Student: The target is a UPF0149 family protein from a Pseudomonadales bacterium. Its site is a mostly helical surface with adjoining loops.

Target sequence: MDFDSESIAALAADMGDELSGARLHGAMVGGLCGGGADAGVWEPVLEAALGDAQIGACEPELRQMLSLTEAALADSEYTFEPMLPDEGEPLADRVQALADWCDAFVLAYAAAARDAQREQMSDEAGELLEDLTAIAGGLDPAAMGEDDEDEEDYMQILEFVRIAALNLYAERRPGADTVLH

Starting minibinder, 68 residues: KFTLKELRQRLLEFAIRRLLSFDEGDWAFDYLMYHWMGSLLRVDKDGRPELEAAFRRFERLFRRFLRR

This is the structural model for those sequences.
Amino acid sequence: MDFDSESIAALAADMGDELSGARLHGAMVGGLCGGGADAGVWEPVLEAALGDAQIGACEPELRQMLSLTEAALADSEYTFEPMLPDEGEPLADRVQALADWCDAFVLAYAAAARDAQREQMSDEAGELLEDLTAIAGGLDPAAMGEDDEDEEDYMQILEFVRIAALNLYAERRPGADTVLH
Amino acid sequence: KFTLKELRQRLLEFAIRRLLSFDEGDWAFDYLMYHWMGSLLRVDKDGRPELEAAFRRFERLFRRFLRR
């Protein structure tokens, strides 16, 4: 199975007519970050983020995608990126996808942390989750232009989201960095 | 609700607070945030002095810590 935004979007479409690749990828990353080693309990976590999705029907492909997603998060060269529409797509669609990604991330993170009995978090992790929540629900589509300034603002917000996910993953990753325990 | 610019500003203010409170225990992810701030400075048309000051302070502290 290829690991790219097209493959994730195809899996999402198999799971539900209105499920975007961005929501699926955001939910997978959020679950991995919130649950760490215990993120293997996927149906309740993904249901919390995705709602009426056919999670069980796609289990083999979903398990493979989860494994590839975690490998990207754990990569020592920090190559992880949110799987979102590319630059060829309209900015409004990319901004909506980023918001969807962050919404699914936060919902899955909370569900996974609850399921793993790891609801305590650093003040830092709490602030990052508040920032992701602001991205998820705080954008005003009516104020959105498509000029060069808006394009650059989007790209900077996207990079922040990437760093936030990497930071949150590292906080919960067992044995990868024990300096903070 | 936020425009894209306002949201970026909120995230930038978070990054400034994090970098001003730098400590050795979190240096790896402060390194990523340092690179993010560097990219912001290259594209920031507003020329905000507090952003540049925070970036230069973090750069001095980070380089001493890592010994490049």
């Amino acid at each position: 199975m290829d690991f790219d935004s097209e493959s994730i979007a195809a899996l999402a479409a198999d799971m539900g007519d209105e499920l975007s690749g961005a929501r699926l990828h955001g939910a997978m990353v959020g679950g991995l970050c919130g649950g760490g080693a215990d993120a293997g309990v996927w149906e309740p976590v993904l249901e919390a983020a995705l709602g009426d999705a056919q999670i069980g029907a796609c289990e083999p492909e979903l398990r493979q995608m989860l494994s590839l997603t975690e490998a990207a998060l754990a990569d020592s060269e920090y190559t992880f990126e949110p799987m979102l529409p590319d630059e060829g797509e309209p900015l409004a669609d990319r901004v909506q996808a980023l918001a969807d990604w962050c919404d699914a991330f936060v919902l899955a993170y909370a569900a996974a942390a609850r399921d793993a009995q790891r609801e305590q978090m650093s003040d830092e992790a709490g602030e990052l989750l508040e920032d992701l929540t602001a991205i998820a629900g705080g954008l005003d589509p009516a104020a959105m232009g498509e000029d060069d300034e808006d394009e650059e603002d989007y790209m900077q917000i996207l990079e922040f989201v990437r760093i936030a996910a990497l930071n949150l993953y590292a906080e919960r990753r067992p044995g990868a960095d024990t300096v903070l325990h | 609700k936020f425009t894209l610019k306002e949201l970026r500003q909120r995230l930038l203010e978070f990054a400034i607070r994090r970098l001003l409170s730098f400590d050795e225990g979190d240096w790896a992810f402060d390194y990523l945030m340092y690179h993010w701030m560097g990219s912001l400075l290259r594209v920031d048309k507003d020329g905000r002095p507090e952003l540049e000051a925070a970036f230069r302070r973090f750069e001095r502290l980070f380089r001493r810590f890592l010994r490049r």

Tutor: All structures and binding effects here are computed, not measured. Mutations are in the binder, and the partners a residue touches belong to the target.

Student: The start has no reliable pose, so no contacts can be assigned. What happens to affinity with F2->M + A28->R?

Tutor: Predicted affinity rises, making this the working design. M2, in the opening loop, forms backbone hydrogen bonds with target G138 and D140, while R28 in helix 2 rests on Y78. Either mutation might settle the pose.

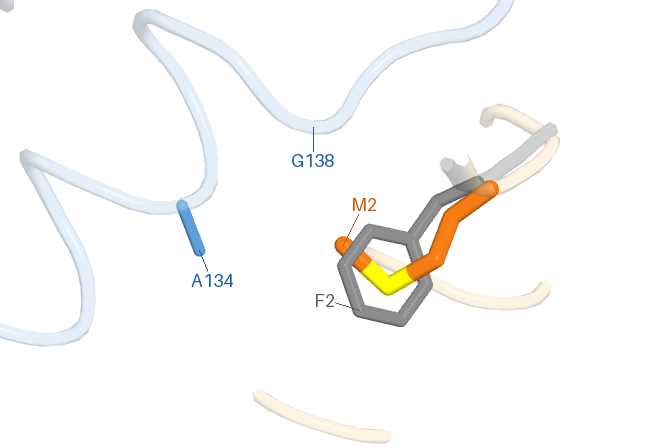
F2->M near target A134 and G138, with the old side chain gray, the new orange and target residues blue. In every panel, a dashed line is a polar contact in that particular model; the text follows the consensus of the predictions, so the two can differ.

Student: M2 holds that target loop, while W27 in helix 2 has no steady partner. Claim: M2->V + W27->I binds better. Agree or disagree?

Tutor: Disagree; it is predicted to bind far worse, with no dependable pose. Branched valine may distort the backbone pairing, or W27 may support the binder's fold.

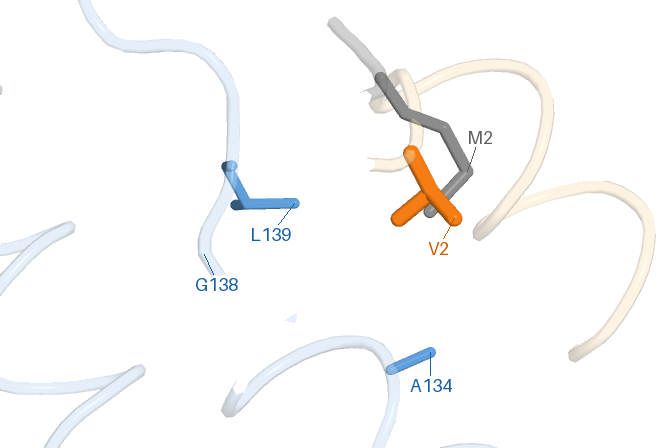
M2->V near target A134, G138 and L139.

Student: R8 in helix 1 salt-bridges D153, and F29 in helix 2 touches N167. Is R8->K + F29->S likely to hurt?

Tutor: No, predicted binding stays about the same, and neither is kept. K8 preserves the bridge and S29 hydrogen-bonds to N167, perhaps offsetting losses elsewhere, including binder R18's bridge to E124.

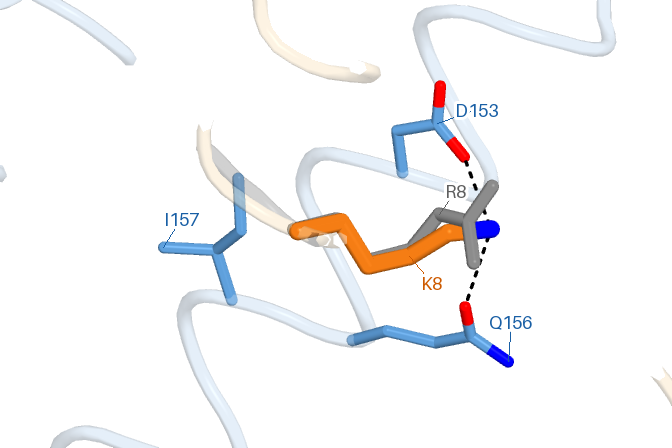
R8->K near target D153, Q156 and I157.

Student: Along helix 1, R8 bridges D153, R10 bridges D131, and F14 lies against E127, L128 and F160. Tell me whether R8->K + R10->T + F14->M affects binding.

Tutor: It doesn't appear to in the predictions, so the working design stands. K8 keeps its bridge, T10 loses contact and M14 only grazes the target. The contacts don't explain this tolerance.

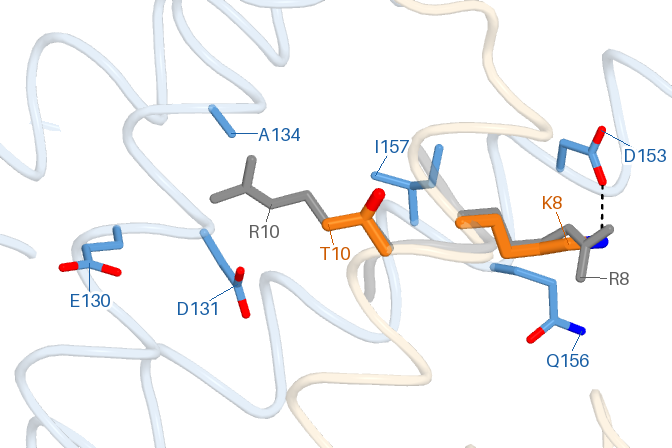
R8->K + R10->T near target D131, A134, D153 and Q156.

Student: L11 in helix 1 sits against D131, I157 and F160. Does L11->I weaken binding?

Tutor: Yes, it is predicted to, and the pose becomes uncertain. Isoleucine is just as large but branches nearer the backbone, so shape probably matters here.

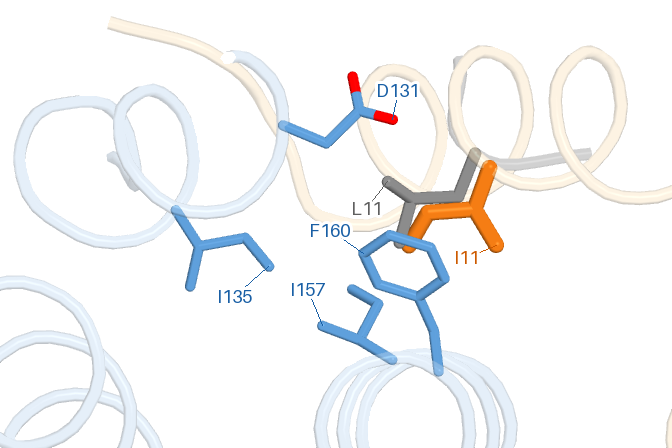
L11->I near target D131, I135, I157 and F160.

Student: F14 covers E127, L128 and F160, and L40 in helix 2 touches Q156. What happens to affinity with F14->E + L40->I?

Tutor: Computed affinity rises, and both are kept. I40 still touches Q156, while E14 gives up the ring's packing and sits near D131, a like charge. These contacts don't account for the gain.

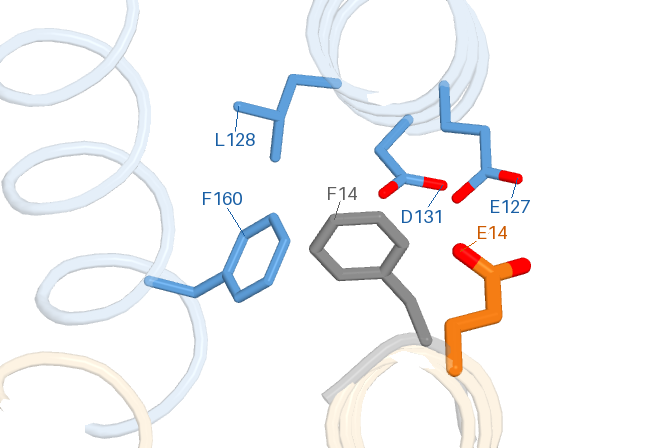
F14->E near target E127, L128, D131 and F160.

Student: L4 in helix 1 nestles among V95, L139, M144, D150 and I157; further along, R18 bridges E124. Claim: L4->A + R18->K binds better. Agree or disagree?

Tutor: Disagree; modelled binding is far worse, without a reliable pose. Alanine probably leaves a largely hydrophobic pocket unfilled, though K18 could contribute.

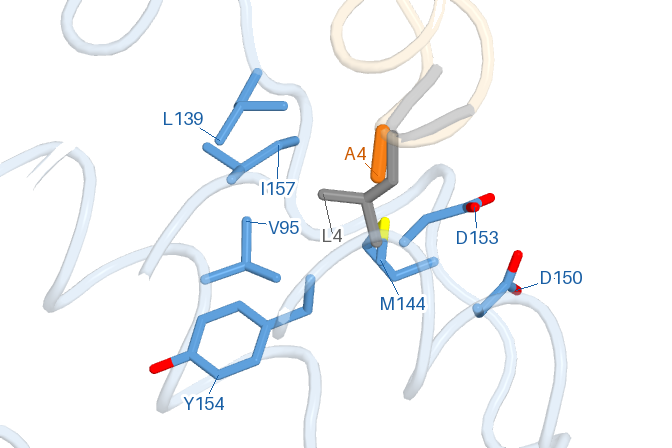
L4->A near target V95, L139, M144 and I157.

Student: L4 fills that pocket, and L11 meets D131, I157 and F160. Is L4->A + L11->R likely to hurt?

Tutor: Yes, the predicted loss is large, and no clear pose emerges. Besides shrinking residue 4, this puts a charge against nonpolar I157 and F160. Either could be costly.

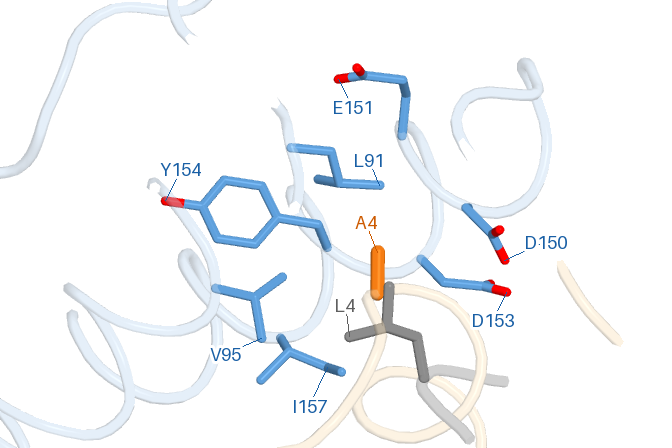
L4->A, laid onto the earlier design's pose, near target L91, V95, Y154 and I157.

Student: In helix 1, K5 brushes D153 and L7 contacts I135, L139 and I157. Tell me whether K5->S + L7->F affects binding.

Tutor: It seems to: predicted binding weakens. S5 makes a backbone hydrogen bond to D153 and F7 adds A134, but binder L32 loses I163. The rigid ring may nudge the binder out of place, though losing lysine's charge could also matter.

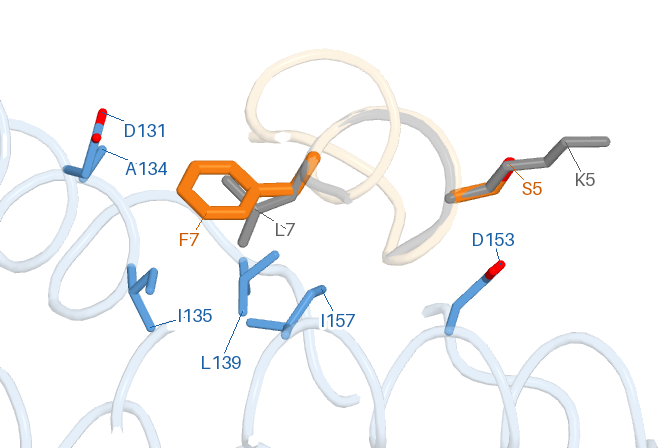
K5->S + L7->F near target A134, I135, L139, D153 and I157.

Student: L4 has V95, L139 and M144 among its neighbors. Does L4->N alone weaken binding?

Tutor: Yes, greatly in the predictions, leaving no trustworthy pose. Asparagine is near leucine's size, but its polar amide probably finds few hydrogen-bond partners in this pocket.

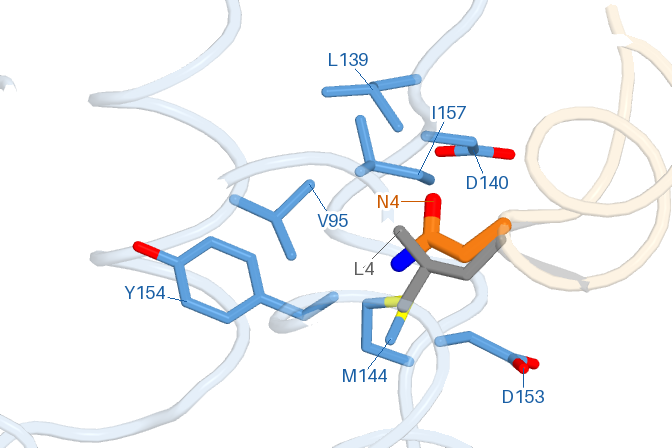
L4->N near target V95, L139, M144 and I157.

Student: R8 bridges D153 and R18 bridges E124. What happens to affinity with R8->K + R18->Q?

Tutor: Predicted affinity holds steady, and the working design is unchanged. K8 retains its bridge, and Q18 hydrogen-bonds to E127, which binder R17 no longer bridges. Added packing by binder M2 and L4 may compensate.

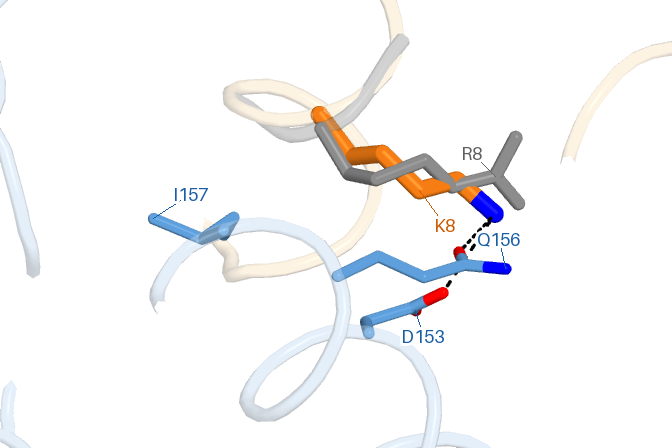
R8->K near target D153, Q156 and I157.

Student: L4 occupies its pocket, and M33 in helix 2 leans on F160 and I163. Claim: L4->F + M33->I binds better. Agree or disagree?

Tutor: Disagree; it is expected to bind far worse, and its placement is uncertain. Phenylalanine may overfill the pocket, or isoleucine may fit poorly where flexible methionine lay.

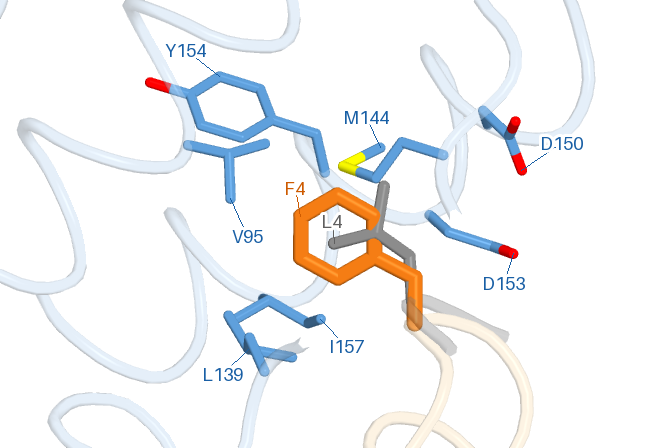
L4->F near target V95, L139, M144 and I157.

Student: L7 lies on I135, L139 and I157. Is L7->R likely to hurt?

Tutor: Yes, predicted binding drops sharply, with no convincing pose. Those hydrophobic partners probably cannot repay the cost of taking a charge out of water.

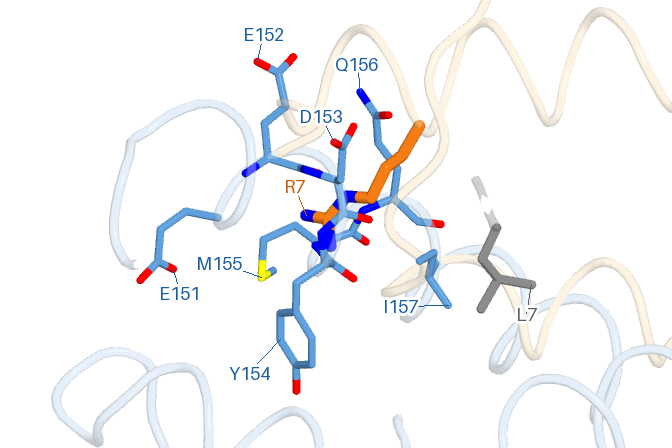
L7->R, laid onto the earlier design's pose, near target D153, Y154, Q156 and I157.

Student: L7 has those same partners, while R8 bridges D153 and hydrogen-bonds to Q156. Tell me whether L7->M + R8->K affects binding.

Tutor: It seems to: computed binding improves, and both are kept. M7 retains leucine's partners and adds A134 and G138, while K8 bridges D153. Methionine's flexible, nonpolar chain may suit this patch, but neither mutation is tested alone.

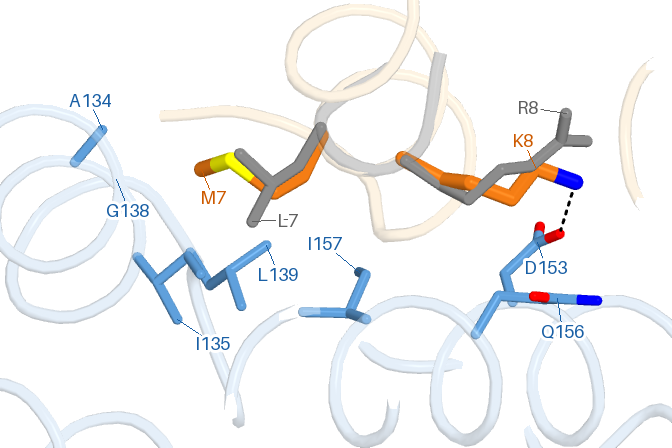
L7->M + R8->K near target A134, I135, G138, L139 and D153.

Student: E14 now only skims D131. Does E14->F weaken binding?

Tutor: No, it strengthens predicted binding and joins the working design. The restored ring lies against E124, E127, L128 and F160, and binder R10 regains its bridge to D131. Better packing and less repulsion probably both help. This hints that I40 drove the earlier gain with E14, although the background has since changed.

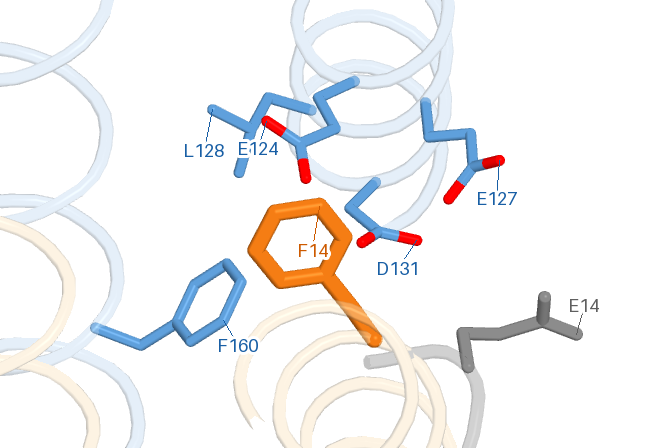
E14->F near target E124, E127, L128, D131 and F160.

Student: K5 now bridges E149, while R18 bridges E124 and hydrogen-bonds to N167. What happens to affinity with K5->R + R18->W?

Tutor: Modelled affinity falls steeply. R5 switches to D153, W18 touches E124 without pairing its charge, and binder M33 loses I163. Giving up the original salt bridges may be responsible, but this step cannot separate the mutations.

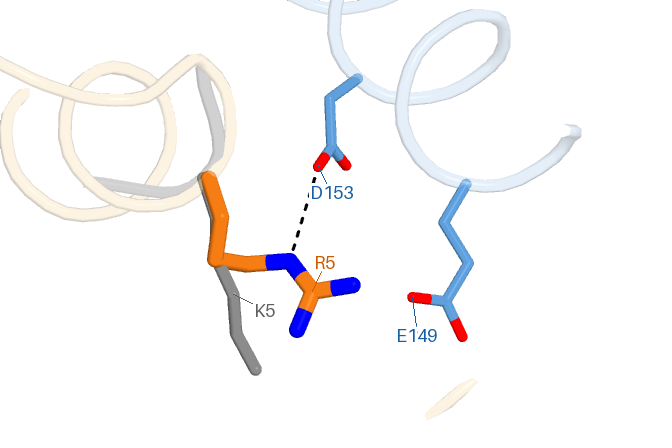
K5->R near target E149 and D153.

Student: K1 in the opening loop hydrogen-bonds to the backbone of G137 and L139. In helix 2, L32 contacts Y78 and I163, and V43 grazes E152. Claim: K1->S + L32->M + V43->S binds better. Agree or disagree?

Tutor: Agree, it is predicted to bind better, and all three are kept. S1 only brushes the target loop, M32 retains I163, and S43 lightly meets E152 and Q156. Contacts are mostly lost, so they leave the gain unexplained.

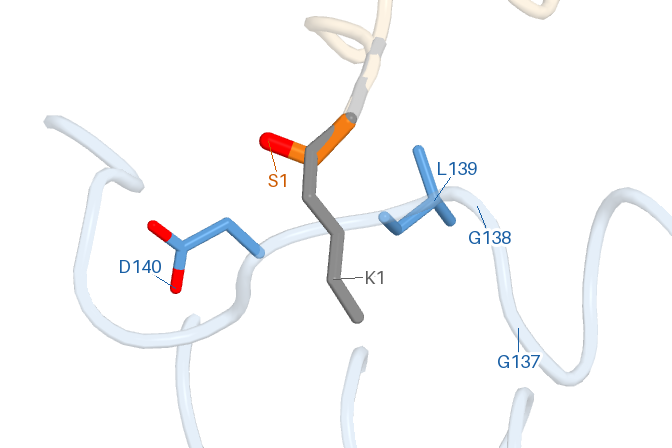
K1->S near target G137, G138, L139 and D140.

Student: Which design is best overall?

Tutor: That one, with a confidently modelled interface and far better predicted binding than the start. It carries K1->S + F2->M + L7->M + R8->K + A28->R + L32->M + L40->I + V43->S.

Its sequence: SMTLKEMKQRLLEFAIRRLLSFDEGDWRFDYMMYHWMGSILRSDKDGRPELEAAFRRFERLFRRFLRR

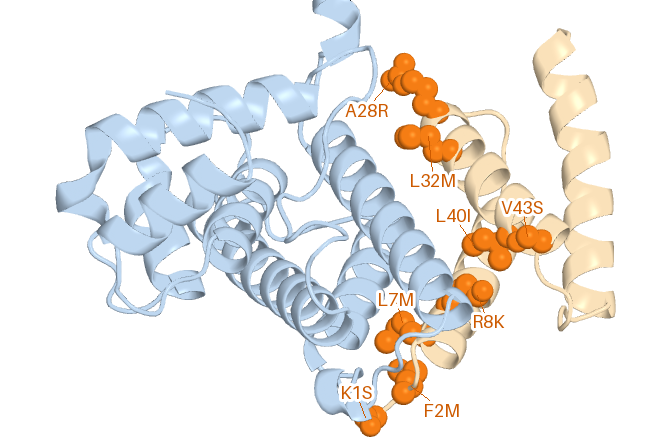
The final complex, with the target pale blue, the binder pale orange and side chains that differ from the start as orange spheres.

Student: What does this target want from a binder?

Tutor: The predictions favor a hydrophobic stripe on helix 1: leucine at 4 in the target's V95, L139 and M144 pocket, a flexible nonpolar residue such as methionine at 7, leucine at 11, and phenylalanine at 14 against L128 and F160. Positive charges flank it, with binder K5, K8 and R10 pairing with target E149, D153 and D131, and R18 lying against E124.

Binder M2 pairs its backbone with target G138. On helix 2, nonpolar F29, M32, M33 and W36 cover the area around target F160 and I163, and I40 meets Q156, though none of these is tested alone.

The predictions argue against a polar residue at 4, arginine at 7, isoleucine at 11 and an acid at 14. Paired mutations also suggest, less firmly, avoiding alanine or phenylalanine at 4, valine at 2, arginine at 11 and bulky rings at 7 or 18.